# A nanobody interface with an actinomycete antibiotic biosynthesis monooxygenase

The starting design was a 123-residue nanobody that sat across the helices and a neighbouring strand of its target, an antibiotic biosynthesis monooxygenase from Actinomycetes. Every structure and effect described here was computed rather than measured.

Target sequence: MIVRLWRAAVLTGQELEYDAFARDVSQPMFEQQEGFRGVMFSRSGERCLVITLWADQASLETLAASPRYHETVKRISALIQPETTTEVYEVQGGNLTGTSRTG

Starting design: EVQLVESGGGLVQPGGSLTLSCAASGFTFSSSLMAWYRQAPGKKRELVAYIFDDSTTNYMDSVKGRFTISRDNAKNSVYLQMNSLRAEDTAVYYCAKVNPIYFSRYGEYIDYWGQGTLVTVSS

Modelled complex:
């Protein structure tokens, strides 16, 4: 299982638009991808951390080739600073226990 | 195989201009996300600008208004027009094919880098 950490800064004044985009565009896009295992959207003010979980590296490569993902990246680029970071790790263990969050 | 050949670098005075070119092969260029990165001596490689397949562009604040990225899909080429050059623009410049999943400021997951082209801004 693969975890991807994505970090960005939302453009000042675009926070609500970014949150709506994450909920209405990004999340459904991820949920349709083969090998998708989960997503968490989080912010501290303008700083964003998005955590996604994937079955394997091949699932990430399939996402990378997806036209729908390319379009999503292009659209989000209008709401964030151009400086982003990405970290990708193999999951070595652990679990998520029952949470109160849905969807 | 992916090949990226950067050219057009050189020595220029502050306030000067240069045009960088990148010839690409080994992948479907017309549908790719392309970027310019630069590495100054002793610094991490960093993003400068990027361009989507439809020529939508984005720029780091340090170059916005001075640099223009463009592409020619018929020639499989990416360009960087650099105006109002400053000493802090001195770096080796690299073009890159960007995988959107791994897109980041420092290009940590880009697995191919050409030789780059050196830009020196000095009086």
């Amino acid at each position: 299982m693969i975890v991807r950490l994505w970090r960005a800064a939302v453009l000042t004044g675009q926070e609500l638009e970014y949150d709506a985009f994450a909920r209405d565009v990004s999340q459904p896009m991820f949920e349709q991808q083969e090998g998708f295992r989960g997503v968490m959207f989080s912010r501290s003010g303008e700083r964003c951390l998005v955590i996604t979980l994937w079955a394997d590296q091949a699932s990430l490569e399939t996402l990378a080739a997806s036209p729908r993902y390319h379009e999503t990246v292009k659209r989000i680029s209008a709401l964030i600073q151009p400086e982003t970071t990405t970290e990708v790790y193999e999951v070595q263990g652990g679990n998520l226990t029952g949470t109160s969050r849905t969807g | 195989e992916v090949q990226l050949v950067e050219s057009g670098g050189g020595l220029v005075q502050p306030g000067g201009s240069l045009t960088l070119s990148c010839a690409a092969s080994g992948f479907t260029f017309s549908s790719s996300l392309m970027a310019w990165y630069r590495q100054a001596p002793g610094k991490k490689r960093e993003l400068v600008a990027y361009i989507f397949d439809d020529s939508t562009t984005n720029y780091m604040d340090s170059v916005k208004g001075r640099f223009t990225i463009s592409r020619d899909n018929a020639k499989n080429s990416v360009y960087l027009q650099m105006n109002s050059l400053r000493a802090e623009d001195t770096a080796v410049y690299y073009c890159a094919k960007v995988n959107p999943i791994y897109f980041s400021r420092y290009g940590e997951y880009i697995d191919y880098w050409g030789q780059g082209t050196l830009v020196t801004v000095s009086s």

Numbering is sequential along each chain and follows no antibody scheme. The binder's CDR2 lay against the target helix bearing Val73, Lys74 and Ser77, while its framework residue Met60 rested on the target loop at Pro82 and Glu83. CDR3 reached a hydrophobic patch around target Leu60 and Tyr69 and ran alongside target residues 83 to 88. Each variant made one substitution in the current lead, the best design up to that point.

## CDR1, CDR2 and the centre of CDR3

Ser31His changed a CDR1 residue that only grazed target His70. According to the structural model, it left binding essentially unaffected, and serine stayed. Histidine came no closer to a real contact, suggesting a peripheral position.

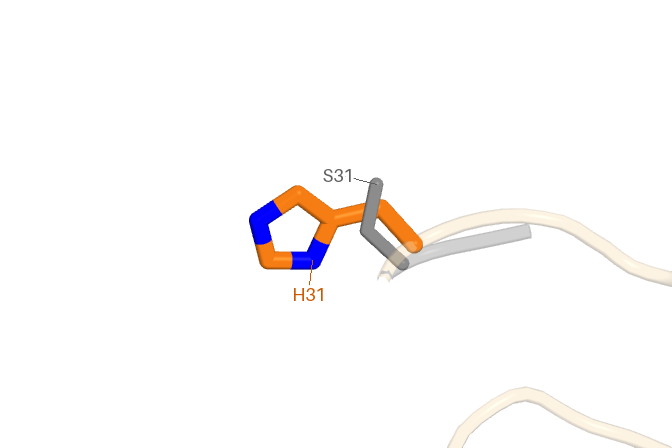
Ser31His is shown with no target residue near enough to draw, in the close-up colours of gray for the old side chain, orange for the new and blue for the target. The close-ups each come from a single predicted structure, whose polar contacts are dashed; the text goes by what most predictions agree on, which may be fewer bonds.

Phe103Pro replaced a CDR3 residue whose backbone hydrogen-bonded to target Thr86. From what the model said, it likely diminished binding severely, and it was dropped. The binder could no longer be placed with confidence. Proline lacks both the aromatic ring and a backbone NH, and it restricts the loop's shape, any of which could have contributed.

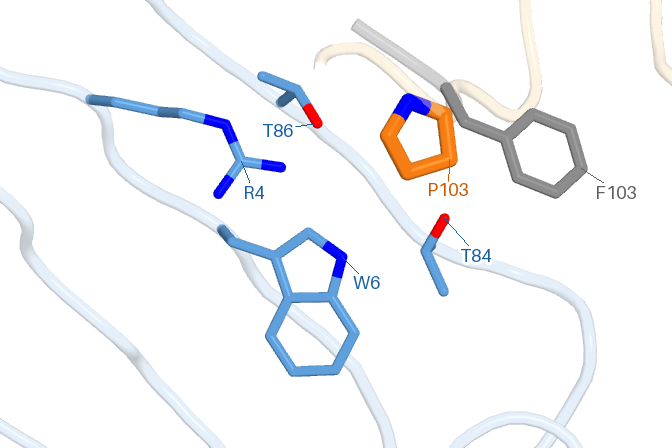
Phe103Pro is shown with target Arg4, Trp6, Thr84 and Thr86.

Tyr59Leu altered a CDR2 residue that brushed target Pro82. After this substitution, predicted affinity was about the same, so the lead stood. Leucine made the same marginal contact, implying that the ring had added little.

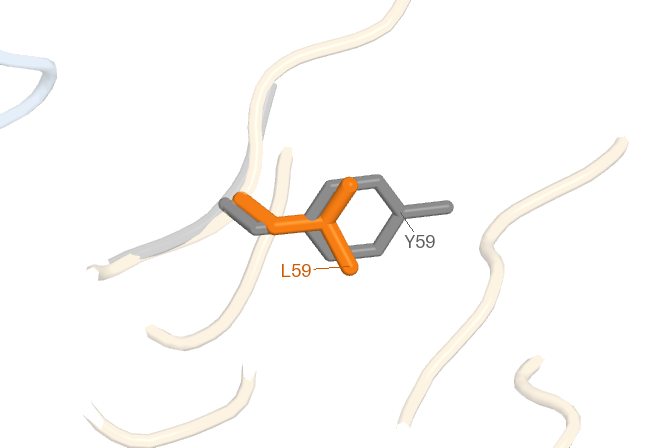
Tyr59Leu is shown with no target residue close enough to draw.

Phe52Tyr added a hydroxyl to the CDR2 ring lying on target Val73, Lys74 and Ser77. In the prediction, it rendered the binder less sticky toward the target, and phenylalanine was kept. No reliable pose emerged, though one possibility is that the hydroxyl crowded the helix or was buried without a partner.

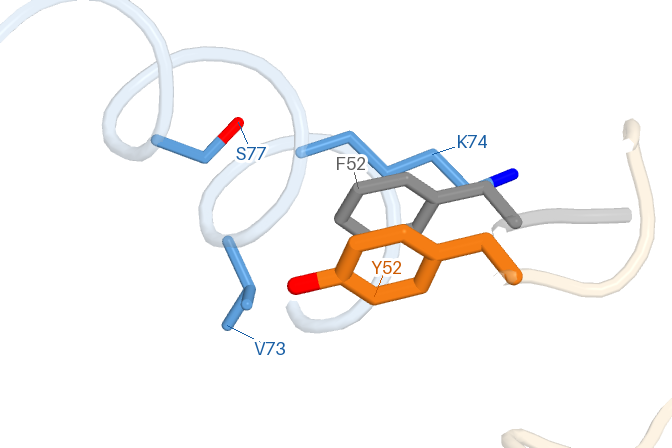
Phe52Tyr is shown with target Val73, Lys74 and Ser77.

Ile101Val shortened the CDR3 side chain nestled against target Leu60, Leu63, Ala64 and Tyr69, at a position whose backbone bonded to target Arg4. With valine in place, the complex was expected to be more stable, and this variant became the current lead. All those contacts persisted, and binder Ser104 gained a hydrogen bond to the backbone of target Thr86. The smaller, still hydrophobic side chain may have let the loop settle better against the strand.

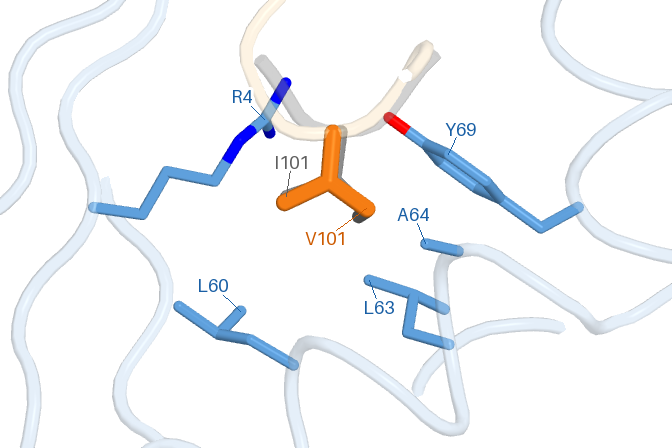
Ile101Val is shown with target Arg4, Leu60, Leu63, Ala64 and Tyr69.

Ser104Asn enlarged that serine, which also packed against target Thr85. The sequence containing it was predicted to bind more loosely and was set aside. Asparagine only skimmed target Thr84, Thr85 and Thr86, and binder Met60 lost its contact with target Pro82. The longer amide probably could not reproduce the hydroxyl's close hydrogen-bond geometry.

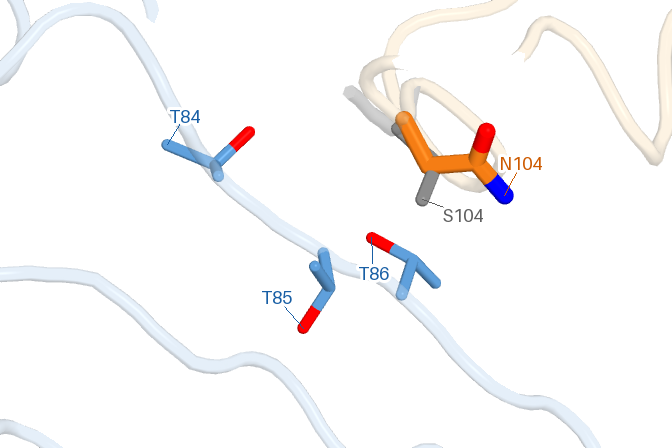
Ser104Asn is shown with target Thr84, Thr85 and Thr86.

Phe52Gly removed the CDR2 ring, which in the current lead covered target Val73 and Lys74. According to the model, it decreased binding sharply, and it was not retained. The pose became uncertain. Taken with the tyrosine result, this suggested that the helix surface favoured a large, wholly nonpolar side chain.

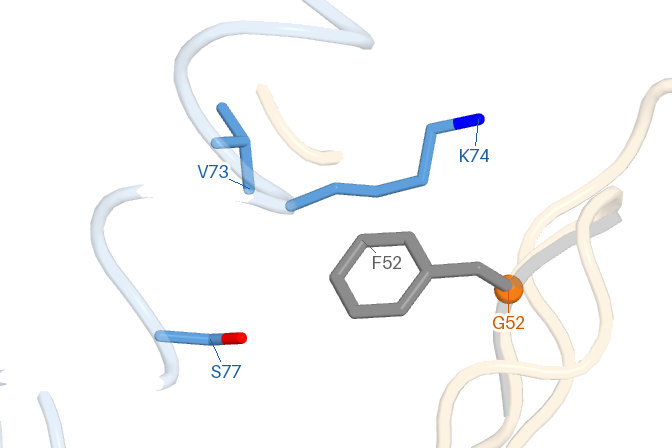
Phe52Gly is laid onto the earlier design's pose, with target Val73, Lys74 and Ser77.

## CDR3 along the target's loop, strand and adjoining helix

Arg105Glu reversed the charge of a binder residue that leaned on target Glu83 and shared a backbone-to-backbone hydrogen bond with target Thr84. The model indicated that it likely had little effect on binding, and the lead was unchanged. Glutamate kept both contacts and added packing against target Thr85. Charge pairing with Glu83 therefore seemed unimportant.

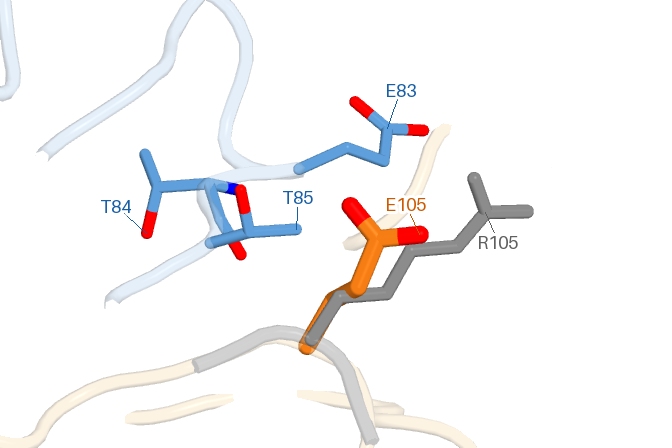
Arg105Glu is shown with target Glu83, Thr84 and Thr85.

Tyr102Ala truncated a binder side chain that hydrogen-bonded to target Gln57 and Glu61 and lay against target Val88. After this substitution, computed affinity was much lower, so tyrosine remained. The model found no dependable arrangement for the complex. Alanine presumably could not bridge the helix and strand as tyrosine had.

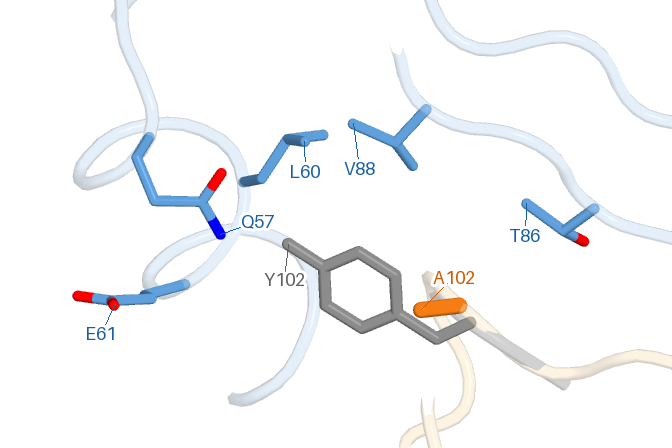
Tyr102Ala is shown with target Gln57, Leu60, Glu61, Thr86 and Val88.

Tyr102Asn put a small polar amide in place of the same bridging tyrosine. It rendered the modelled binder far less sticky and was also discarded. Again there was no trustworthy pose. Hydrogen-bonding ability was apparently insufficient without the ring's reach and packing surface.

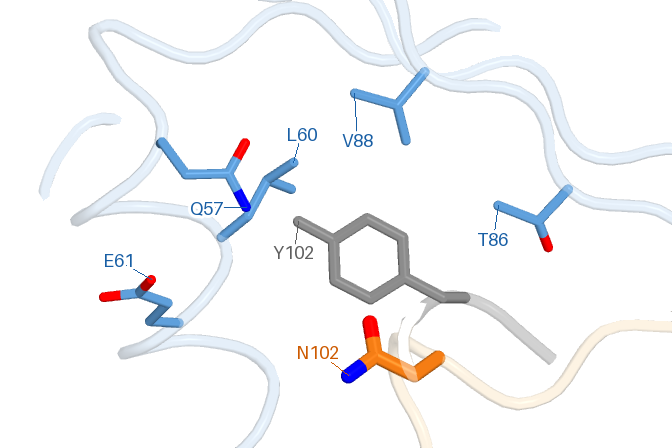
Tyr102Asn is shown with target Gln57, Leu60, Glu61, Thr86 and Val88.

Arg105Tyr exchanged the arginine beside target Glu83 and Thr84 for a neutral aromatic residue. Once the binder acquired it, the complex was predicted to be more stable, making this the current lead. Tyrosine made the same packing contact and backbone bond, so the contacts did not explain the gain. An uncharged side chain may cost less to shield from water here.

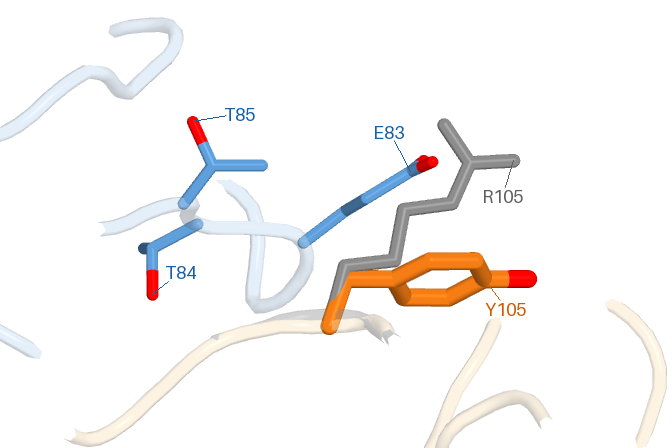
Arg105Tyr is shown with target Glu83, Thr84 and Thr85.

Tyr109Glu replaced a binder tyrosine that rested on target Glu87 and Val88 and hydrogen-bonded to the Val88 backbone. The sequence containing it bound far more loosely in the model and was not carried forward. Glutamate held no stable target contact, and binder Ser104 lost its bond to target Thr86, although binder Asn99 gained one to target Glu61. Lost ring packing and repulsion from target Glu87 were both plausible causes.

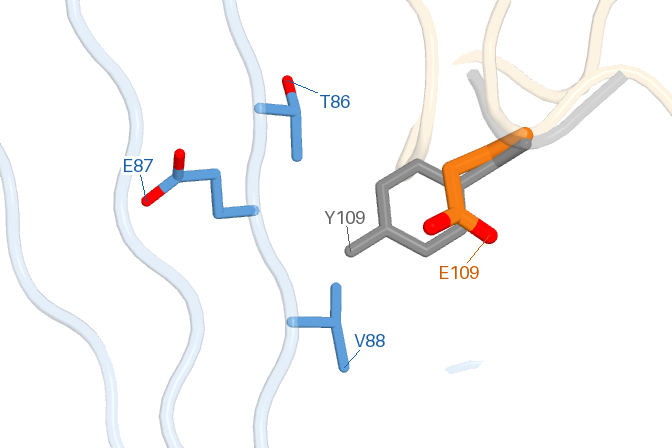
Tyr109Glu is shown with target Thr86, Glu87 and Val88.

Tyr109Asp swapped the same strand-contacting tyrosine for a shorter acid. According to the model, it greatly decreased binding, and the lead kept tyrosine. Aspartate likewise found no lasting contact. Because both replacements were acidic, the cost of adding charge could not be separated from that of losing the ring.

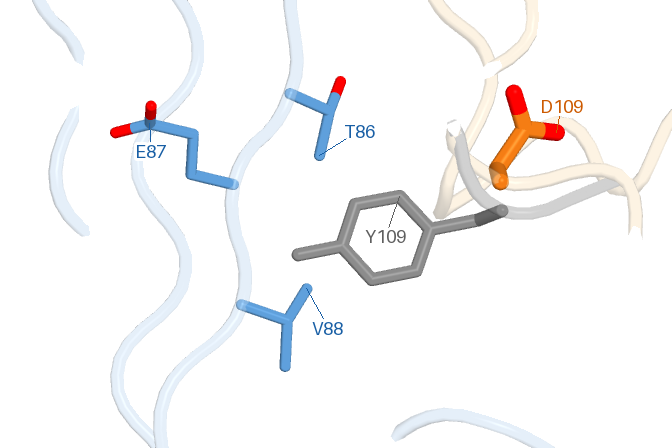
Tyr109Asp is shown with target Thr86, Glu87 and Val88.

## CDR2 and CDR1 beside the target helix

Asn58Arg lengthened a CDR2 residue that scarcely reached target Ser77. From what the model said, it likely enhanced binding, and the variant became the current lead. Arginine hydrogen-bonded to both the side chain and backbone of target Ser77 and packed against that residue and Ala78. Its length and multiple hydrogen-bond donors probably mattered, since it formed no salt bridge.

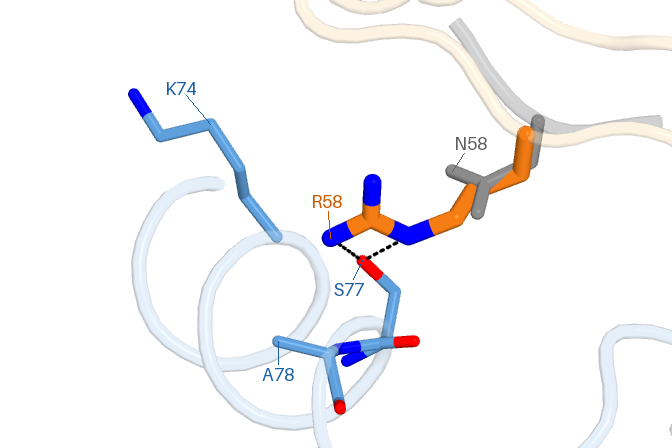
Asn58Arg is shown with target Lys74, Ser77 and Ala78.

Ser31Thr added a methyl group to the CDR1 serine at the fringe of target His70. Afterwards, predicted affinity was about the same, and serine was retained. Threonine, like histidine, hardly met the target, consistent with a position outside the main interface.

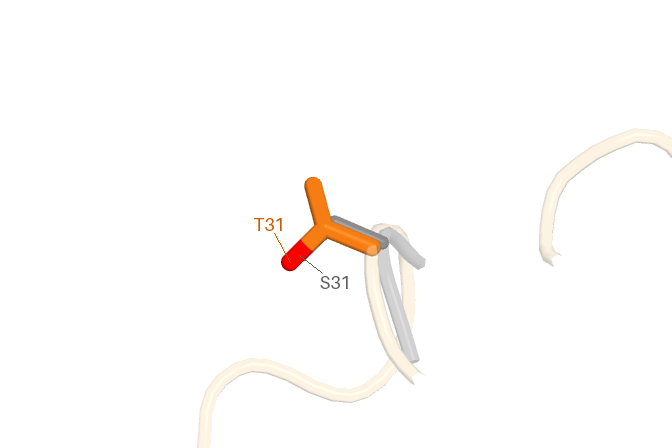
Ser31Thr is shown with no target residue near enough to draw.

## The CDR3 backbone contacts

Tyr105Gln replaced the binder tyrosine that packed against target Glu83 and paired with the backbone of target Thr84. It left the modelled binder about as sticky as before, so tyrosine stayed. Glutamine kept those contacts, touched target Thr85 and added a bond to the Thr84 backbone, while binder Ser104 lost its bond to target Thr86. These changes may have offset each other, and the result fitted a preference for neutral side chains, aromatic or not.

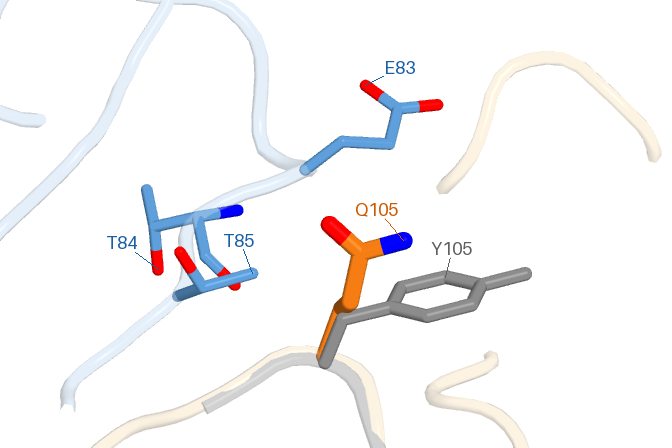
Tyr105Gln is shown with target Glu83, Thr84 and Thr85.

Phe103Ser put a small polar side chain on the binder residue whose backbone bonded to target Thr86. With serine there, the complex was expected to be much less stable, and the substitution was rejected. The backbone bond survived and binder Val101 gained packing against target Arg4, but binder Ser104 lost its bond to target Thr86. Together with the proline result, this suggested that the phenyl ring itself mattered, perhaps by holding the loop in shape.

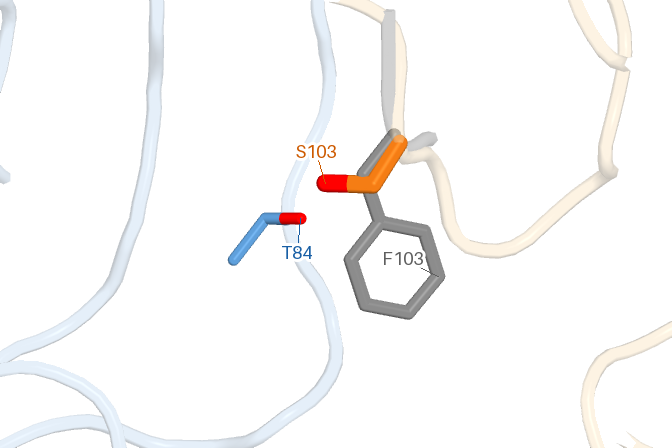
Phe103Ser is shown with target Thr84.

## The whole interface

The best design of the series carried Asn58Arg, Ile101Val and Arg105Tyr. It was predicted to bind far better than the starting design, and its interface was modelled with confidence.

Final design: EVQLVESGGGLVQPGGSLTLSCAASGFTFSSSLMAWYRQAPGKKRELVAYIFDDSTTRYMDSVKGRFTISRDNAKNSVYLQMNSLRAEDTAVYYCAKVNPVYFSYYGEYIDYWGQGTLVTVSS

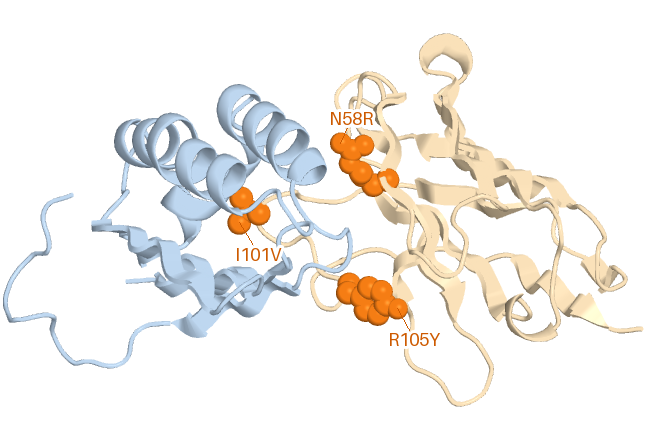
The final complex is shown with the target in pale blue, the binder in pale orange and the side chains that differ from the start as orange spheres.

The predictions favoured a CDR3 that hydrogen-bonded along target Thr84 to Val88 while covering the adjacent hydrophobic patch. In the binder, that meant a compact hydrophobic valine at 101, a bridging tyrosine at 102, phenylalanine at 103, a small hydroxyl at 104 and tyrosine at 109. Position 105 kept its backbone bond with every side chain tried, but did best with neutral tyrosine or glutamine.

Against the target helix, the model favoured a nonpolar ring at binder position 52 and a long hydrogen-bond donor, arginine, at 58. The salt bridge from binder Asp54 to target Lys74 and the packing of binder Met60 on the target loop were present in the final design but never varied. Binder positions 31 and 59 were indifferent to the substitutions tried. The predictions argued against shrinking the binder's aromatics at 52, 102 or 103, adding a hydroxyl at 52, using asparagine at 104, or placing an acid at 109.